# Side-chain preferences of a minibinder against a NifU-like protein

The surface that the binder covered on the NifU-like protein of Candidatus Dojkabacteria was made up of strands and adjoining loops, which presented hydrophobic side chains, charged groups and exposed backbone. The binder was a helical miniprotein of 94 residues. All structures and binding effects described here were computed, and experiments would be needed to confirm them.

Target sequence: MDMYREALLDHYQNPRNFGELVDADVTIELENSHCGDRVVLFLKFADGFVTEASFEGEGCAIAIAAGSVLTEHIIGKPVTELKDFRLEDLMNLLKVELTVSRAKCAALSVDALQKALAEN

Starting binder sequence: SEEELDRRFEELARQIDEIDDPDARELKEEMKEAFRSIREMLRRGDSEEMAAALQRILSKISGVSDRETKERLSEILSAFVKLLYRLKRLLRRQ

The predicted pose of the binder on its target:
């Protein structure tokens, strides 16, 4: 098993920042009606930065791993940088090639992030 | 704990020192000084001053010409911000 698949599995089995964030400034829930994947993204902002992030999720392993990798990546980042963050960027962080259907699992977290930033 | 946060802040200063880019020498020193002063601003409750100092550092990093150095300094700033707001939460609970 290559190193990147082991890292992906770890993020699925041991998701970082999993759970509700009390006093979140923005909470975004999205669901992929086609496959039933669901993500809830919780963010806090201060001074133009994301200061806290957590997520809850149900669905495929990729959806959970994506939430884990995304939240780990965005804490401490300037909002201006994250407004340009796209699915391609998340897939680069995941370091695996995904089928079109599995890329849609990862896209849910990115879509939640962009919606959260628009509401900030 | 506050002692754990202090150790992590010191680690960030070491990470700045490890960047081998002569053209960034002045910015590296400015960042280390800014990190100390921003933590002091946080303790005093000087929120506007702290926000301005953070934005000034972010702006200076964006002007770095070497891509690898810019990315590394940006990562260190993000780690600093993460620790800074952990410290803020800790101090609010006292």

In the starting model, helices 3 and 4 of the binder formed the interface. On helix 3, A51, L54 and L58 lay against target D47, F49 and P78, respectively, and Q55 hydrogen-bonded to the backbone of target D47. On helix 4, L77 and V81 met target F49, S78 and V81 covered target G76, and K82 rested on target I75. Further along, Y85 engaged target A46, D47 and T51, and R89 paired with target E52. Each variant was made from, and compared with, the best design so far, termed the incumbent.

## The surface around target G76 and P78

The first variant combined S78N, V81N and Y85M on helix 4, and its essential effect was a much weaker predicted interaction. Previously, S78 had hydrogen-bonded to the backbone of target G76, V81 had supplied a nonpolar surface for target F49, and Y85 had hydrogen-bonded to target D47. The variant could not be placed reliably on the target. Both the polar amide at position 81 and the loss of the tyrosine were plausible costs, but the effects could not be separated here.

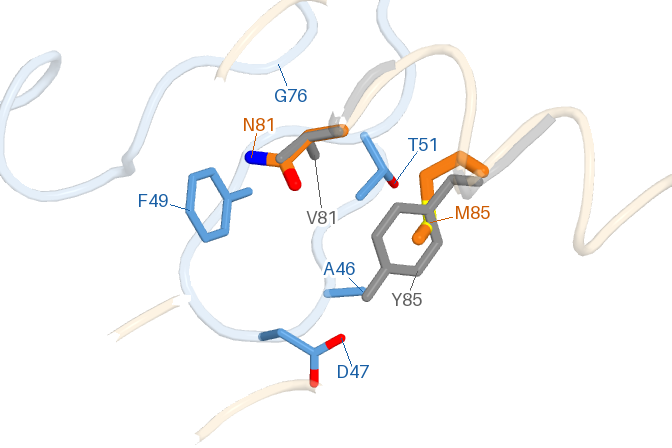
Binder mutations Y85M and V81N laid onto the earlier pose, with old side chains in gray, new ones in orange, and target A46, D47, F49, T51 and G76 in blue. Throughout, dashed lines are the polar contacts of just the one model drawn; the text counts only contacts that most of the models share.

L58K, on helix 3, seemed to hurt predicted binding. The lysine lay against target P78 just as the leucine had, so the contact survived with a different chemistry. A proline ring offers a nonpolar surface, which a branched hydrocarbon probably matched better than a flexible chain ending in a charge.

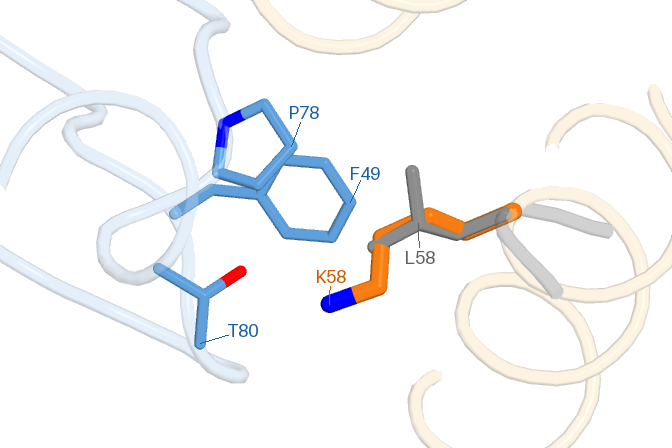
Binder mutation L58K beside target F49, P78 and T80.

According to the model, L42V on helix 2 strengthened the interface, and this variant became the incumbent. Neither leucine nor valine made a lasting contact with the target, although a salt bridge appeared elsewhere, between binder E75 and target K77. The smaller side chain may have adjusted how the helices sat together, but no direct contact explained the gain.

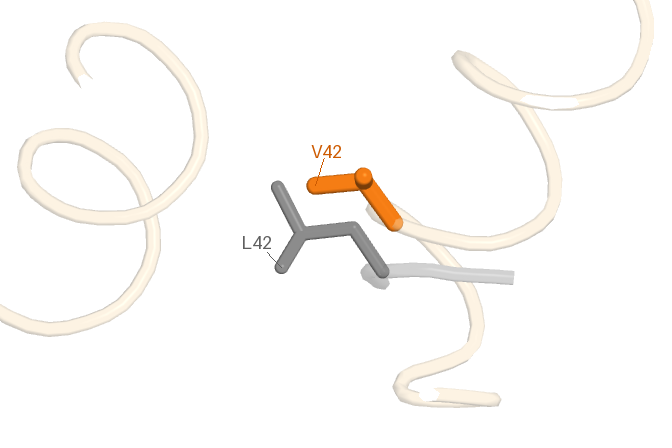
Binder mutation L42V, with no target residue near enough to be drawn.

In essence, K82R on helix 4 pushed predicted binding downward. Arginine preserved the lysine's contact with target I75 and added a hydrogen bond to that residue's backbone. The contacts therefore did not account for the decline, and an extra hydrogen bond was no guarantee of a better design.

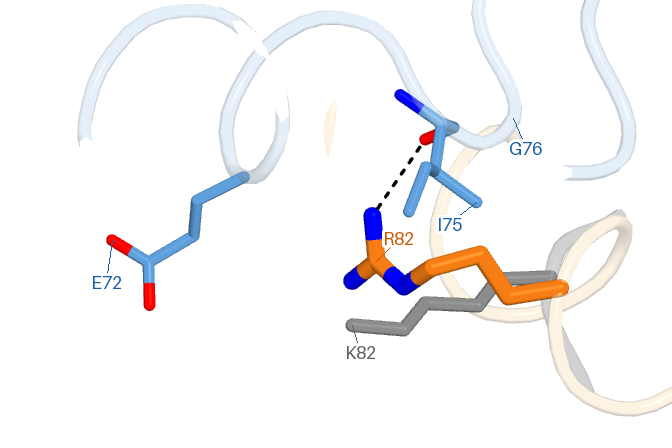
Binder mutation K82R beside target E72, I75 and G76.

Computed affinity following Q55R and L58Y on helix 3, together with V81M on helix 4, turned out far lower. The original residues had bonded to the backbone of target D47 and covered target P78, F49 and G76, whereas the variant had no dependable bound arrangement. All three replacements were larger, which made crowding a possible cause.

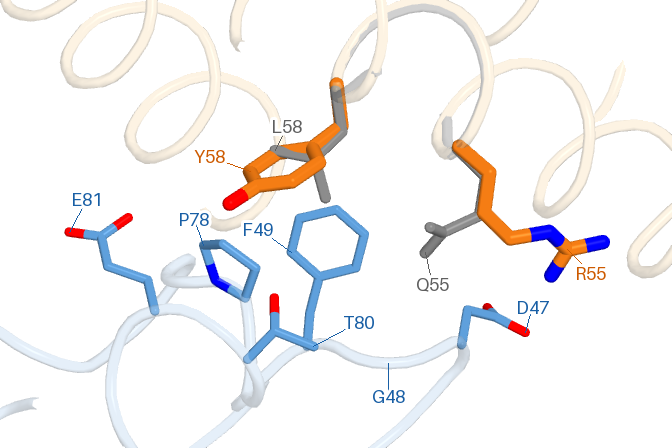
Binder mutations L58Y and Q55R laid onto the earlier pose, near target D47, F49, P78 and E81.

With L58Y alone, the binder's modelled hold on the target was much weaker. Tyrosine retained the leucine's contact with target P78 and hydrogen-bonded to target E81, but the binder shifted. Binder Q55 and S78 lost their bonds to the target backbone, and binder E75 lost its salt bridge to target K77. New contacts, from binder Q55 to target F49 and from binder K88 to target D47, apparently did not compensate. Accommodating the ring seemed to have pulled other parts of the interface out of register.

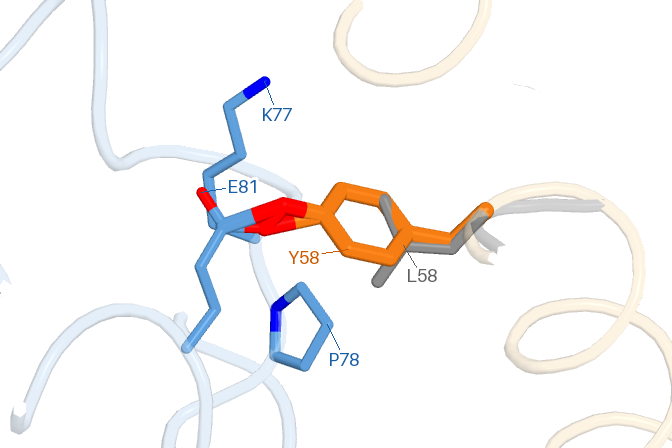
Binder mutation L58Y near target K77, P78 and E81, with the old binder laid onto the new pose.

The main point about S78N, now made on its own, was that it greatly weakened the predicted interaction. Serine had sat against target G76 and bonded to its backbone, while with asparagine no trustworthy placement emerged. An amide can also form hydrogen bonds, so the difficulty probably lay in its reach and geometry at this point on helix 4.

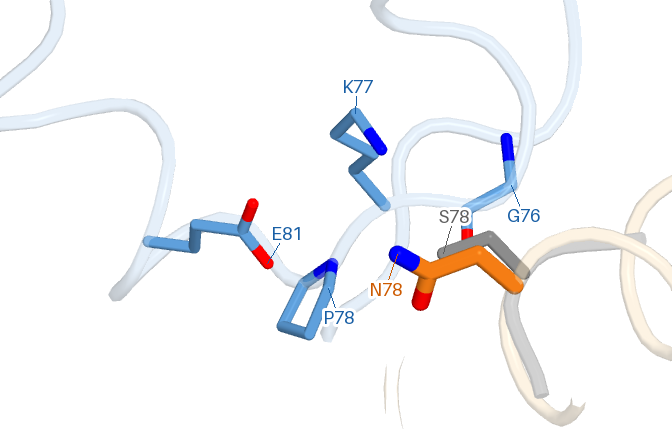
Binder mutation S78N beside target G76, K77, P78 and E81.

L58G appeared to harm predicted binding severely. It removed the side chain that had covered target P78, and the binder's position became uncertain. Glycine may also have loosened helix 3. Taken with the lysine and tyrosine results, this suggested that position 58 needed a nonpolar side chain of about leucine's size.

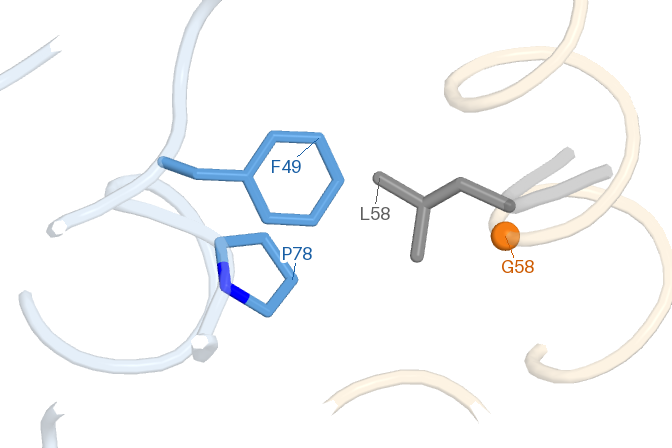
Binder mutation L58G beside target F49 and P78.

## The acidic residues flanking target F49

The model indicated that A51G on helix 3 strengthened the interface, and the mutation joined L42V in the incumbent. Alanine had pressed against target D47, which glycine only grazed. Binder L77 regained the contact with target F49 seen in the starting design, while the salt bridge from binder E75 to target K77 disappeared. Removing a methyl group beside the aspartate may have let the helices settle more comfortably, outweighing glycine's usual cost in a helix.

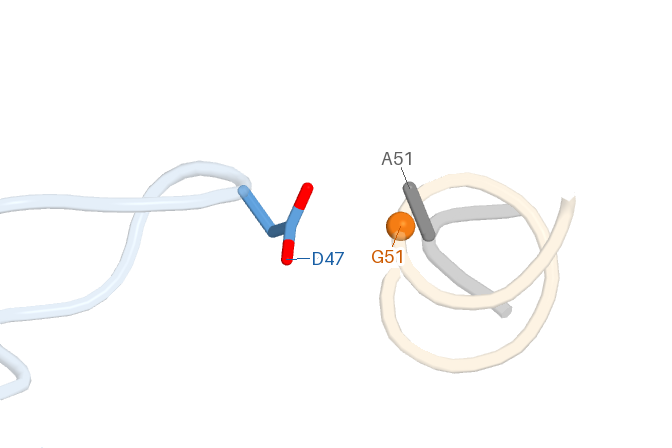
Binder mutation A51G beside target D47.

Taken together, G51Y, Q55R and L58F drove predicted binding sharply downward. These helix 3 positions had skirted target D47, bonded to its backbone and covered target P78, respectively, and no convincing complex was obtained after their replacement. Added bulk along one face of the helix was a reasonable explanation, though no single mutation could be blamed.

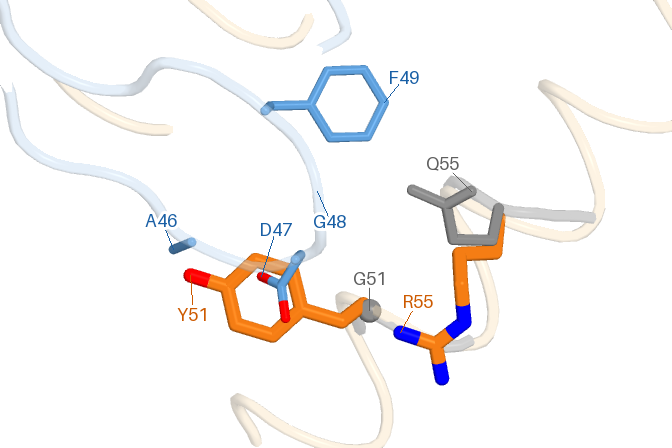
Binder mutations G51Y and Q55R laid onto the earlier pose, near target A46, D47, G48 and F49.

Predicted affinity after F9L, Q55N and R72Q came out higher, and all three were carried into the incumbent. Binder position 9, on helix 1, and position 72, on helix 4, had no persistent contact with the target before or after. On helix 3, asparagine kept the glutamine's hydrogen bond to the backbone of target D47, and binder E75 again paired with target K77. A shorter amide might make the same bond with less loss of freedom, but the more distant mutations could equally have contributed.

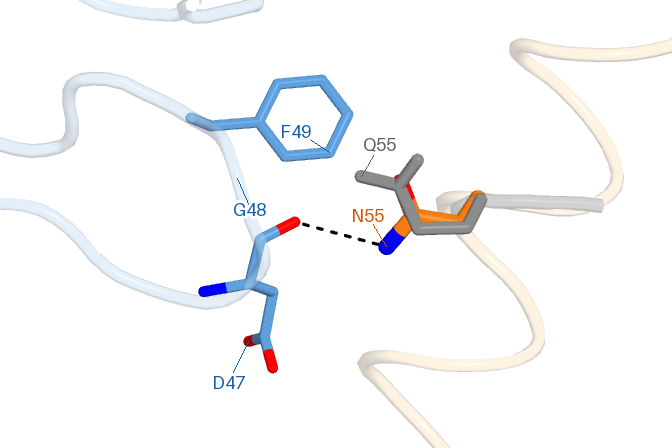
Binder mutation Q55N beside target D47, G48 and F49.

In the variant carrying S47R on helix 3 with L77H and R89Q on helix 4, the computed grip on the target was far weaker. Binder residue 47 remained at the fringe of target D47. Histidine scarcely reached target F49, which leucine had covered, and glutamine gave up the arginine's packing and salt bridge with target E52. Binder L58 gained contact with target F49, but binder R92 came close to the similarly charged target K44. Poorer hydrophobic packing and less favorable electrostatics may both have played a part.

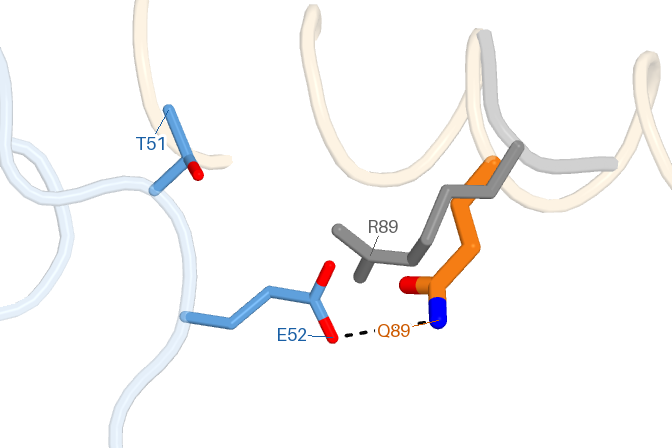
Binder mutation R89Q beside target T51 and E52.

The key finding for N55V was a large weakening of the predicted interaction. Asparagine had hydrogen-bonded to the backbone of target D47, whereas valine, which has no polar side-chain group, merely brushed that residue. A new contact between binder L58 and target F49 did not offset the change. This single mutation pointed to the backbone bond as an important anchor for helix 3, although valine's modest helix propensity may have added to the loss.

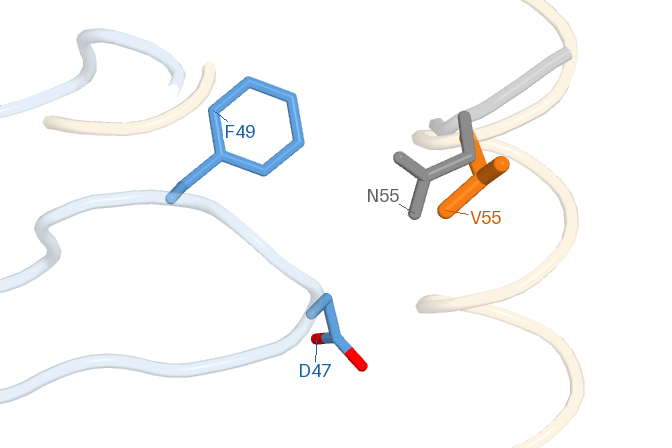
Binder mutation N55V beside target D47 and F49.

## Helix 4 and the target loop from I75 to P78

M50R on helix 3, combined with V81H and K82L on helix 4, seemed very damaging to predicted binding. Arginine formed a salt bridge with target D47, which methionine had hardly reached. Histidine kept the valine's contact with target F49 but exchanged target G76 for A46 and D47, hydrogen-bonding to the latter. Leucine extended the lysine's contact with target I75 to T51 and G76.

Elsewhere, binder L54 gained contact with target D47, but binder N55 and Y85 lost their hydrogen bonds to it. Binder Y85 engaged target E52 instead, and binder R89 lost its packing there. The new partners around the aspartate may thus have displaced more valuable ones.

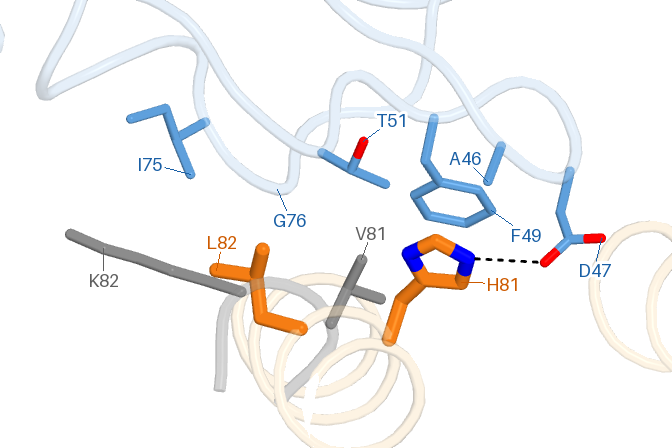
Binder mutations V81H and K82L among target A46, D47, F49, T51, I75 and G76.

By the model's account, the reversion G51A on helix 3, with E75D and S78A on helix 4, weakened the interface greatly. Binder A51 again pressed on target D47, and D75 maintained the salt bridge to target K77. Binder A78 lay against target G76 and K77 but lacked the hydroxyl for serine's backbone bond, and binder N55 also lost its bond to the backbone of target D47. Losing these anchors on both helices was a likely cause, though the share of each mutation was unresolved.

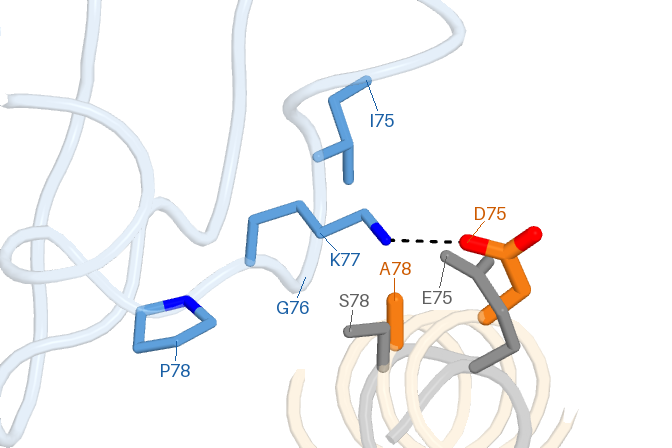
Binder mutations S78A and E75D beside target I75, G76, K77 and P78.

On balance, S78Y moved predicted binding in neither direction, and the incumbent was retained. Tyrosine surrendered the serine's contacts with target G76, lay instead along target K77, P78 and E81, and hydrogen-bonded to that glutamate. The salt bridge from binder E75 to target K77 was lost. The new contacts apparently repaid the old, which suggested that size alone had not been the problem with asparagine at this position.

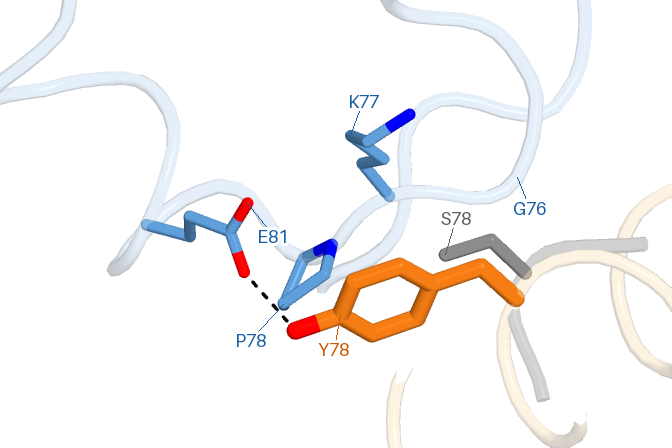
Binder mutation S78Y beside target G76, K77, P78 and E81.

## The interface as a whole

The best design carried F9L, L42V, A51G, Q55N and R72Q. It was predicted to bind far better than the starting design, and its interface was modelled with confidence.

Final binder sequence: SEEELDRRLEELARQIDEIDDPDARELKEEMKEAFRSIREMVRRGDSEEMGAALNRILSKISGVSDRETKEQLSEILSAFVKLLYRLKRLLRRQ

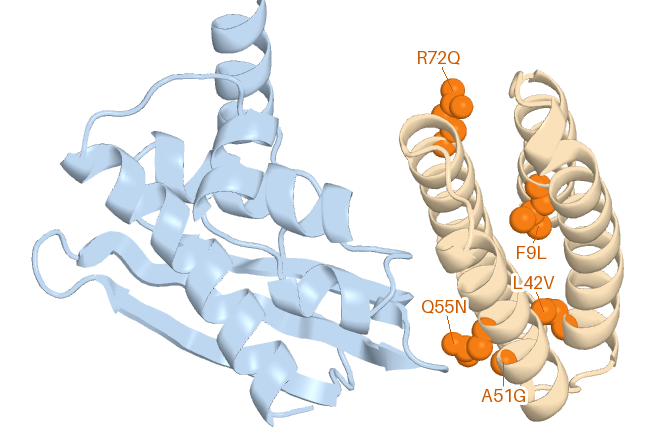
The whole final complex, with the target in pale blue, the binder in pale orange and the side chains that differ from the start as orange spheres.

The predictions favored a hydrophobic center of moderately sized aliphatic residues, with binder L54, L77 and V81 around target F49, and binder L58 on target P78. They also favored short polar side chains bonded to the target backbone, namely N55 at target D47 and S78 at target G76, although tyrosine at position 78 did about as well through other contacts. Glycine was preferred to alanine at binder position 51. At the margins, the best design had Y85 against target A46, D47 and T51, K82 on target I75, and salt bridges from R89 to target E52 and from E75 to target K77, the last apparently dispensable.

The predictions disfavored lysine, tyrosine or glycine at binder position 58, valine at 55, asparagine at 78 and arginine at 82, as well as several bulky replacements at once along helix 3. Overall, they rewarded small changes that preserved the backbone hydrogen bonds and the nonpolar center, and generally penalized new contacts gained at their expense.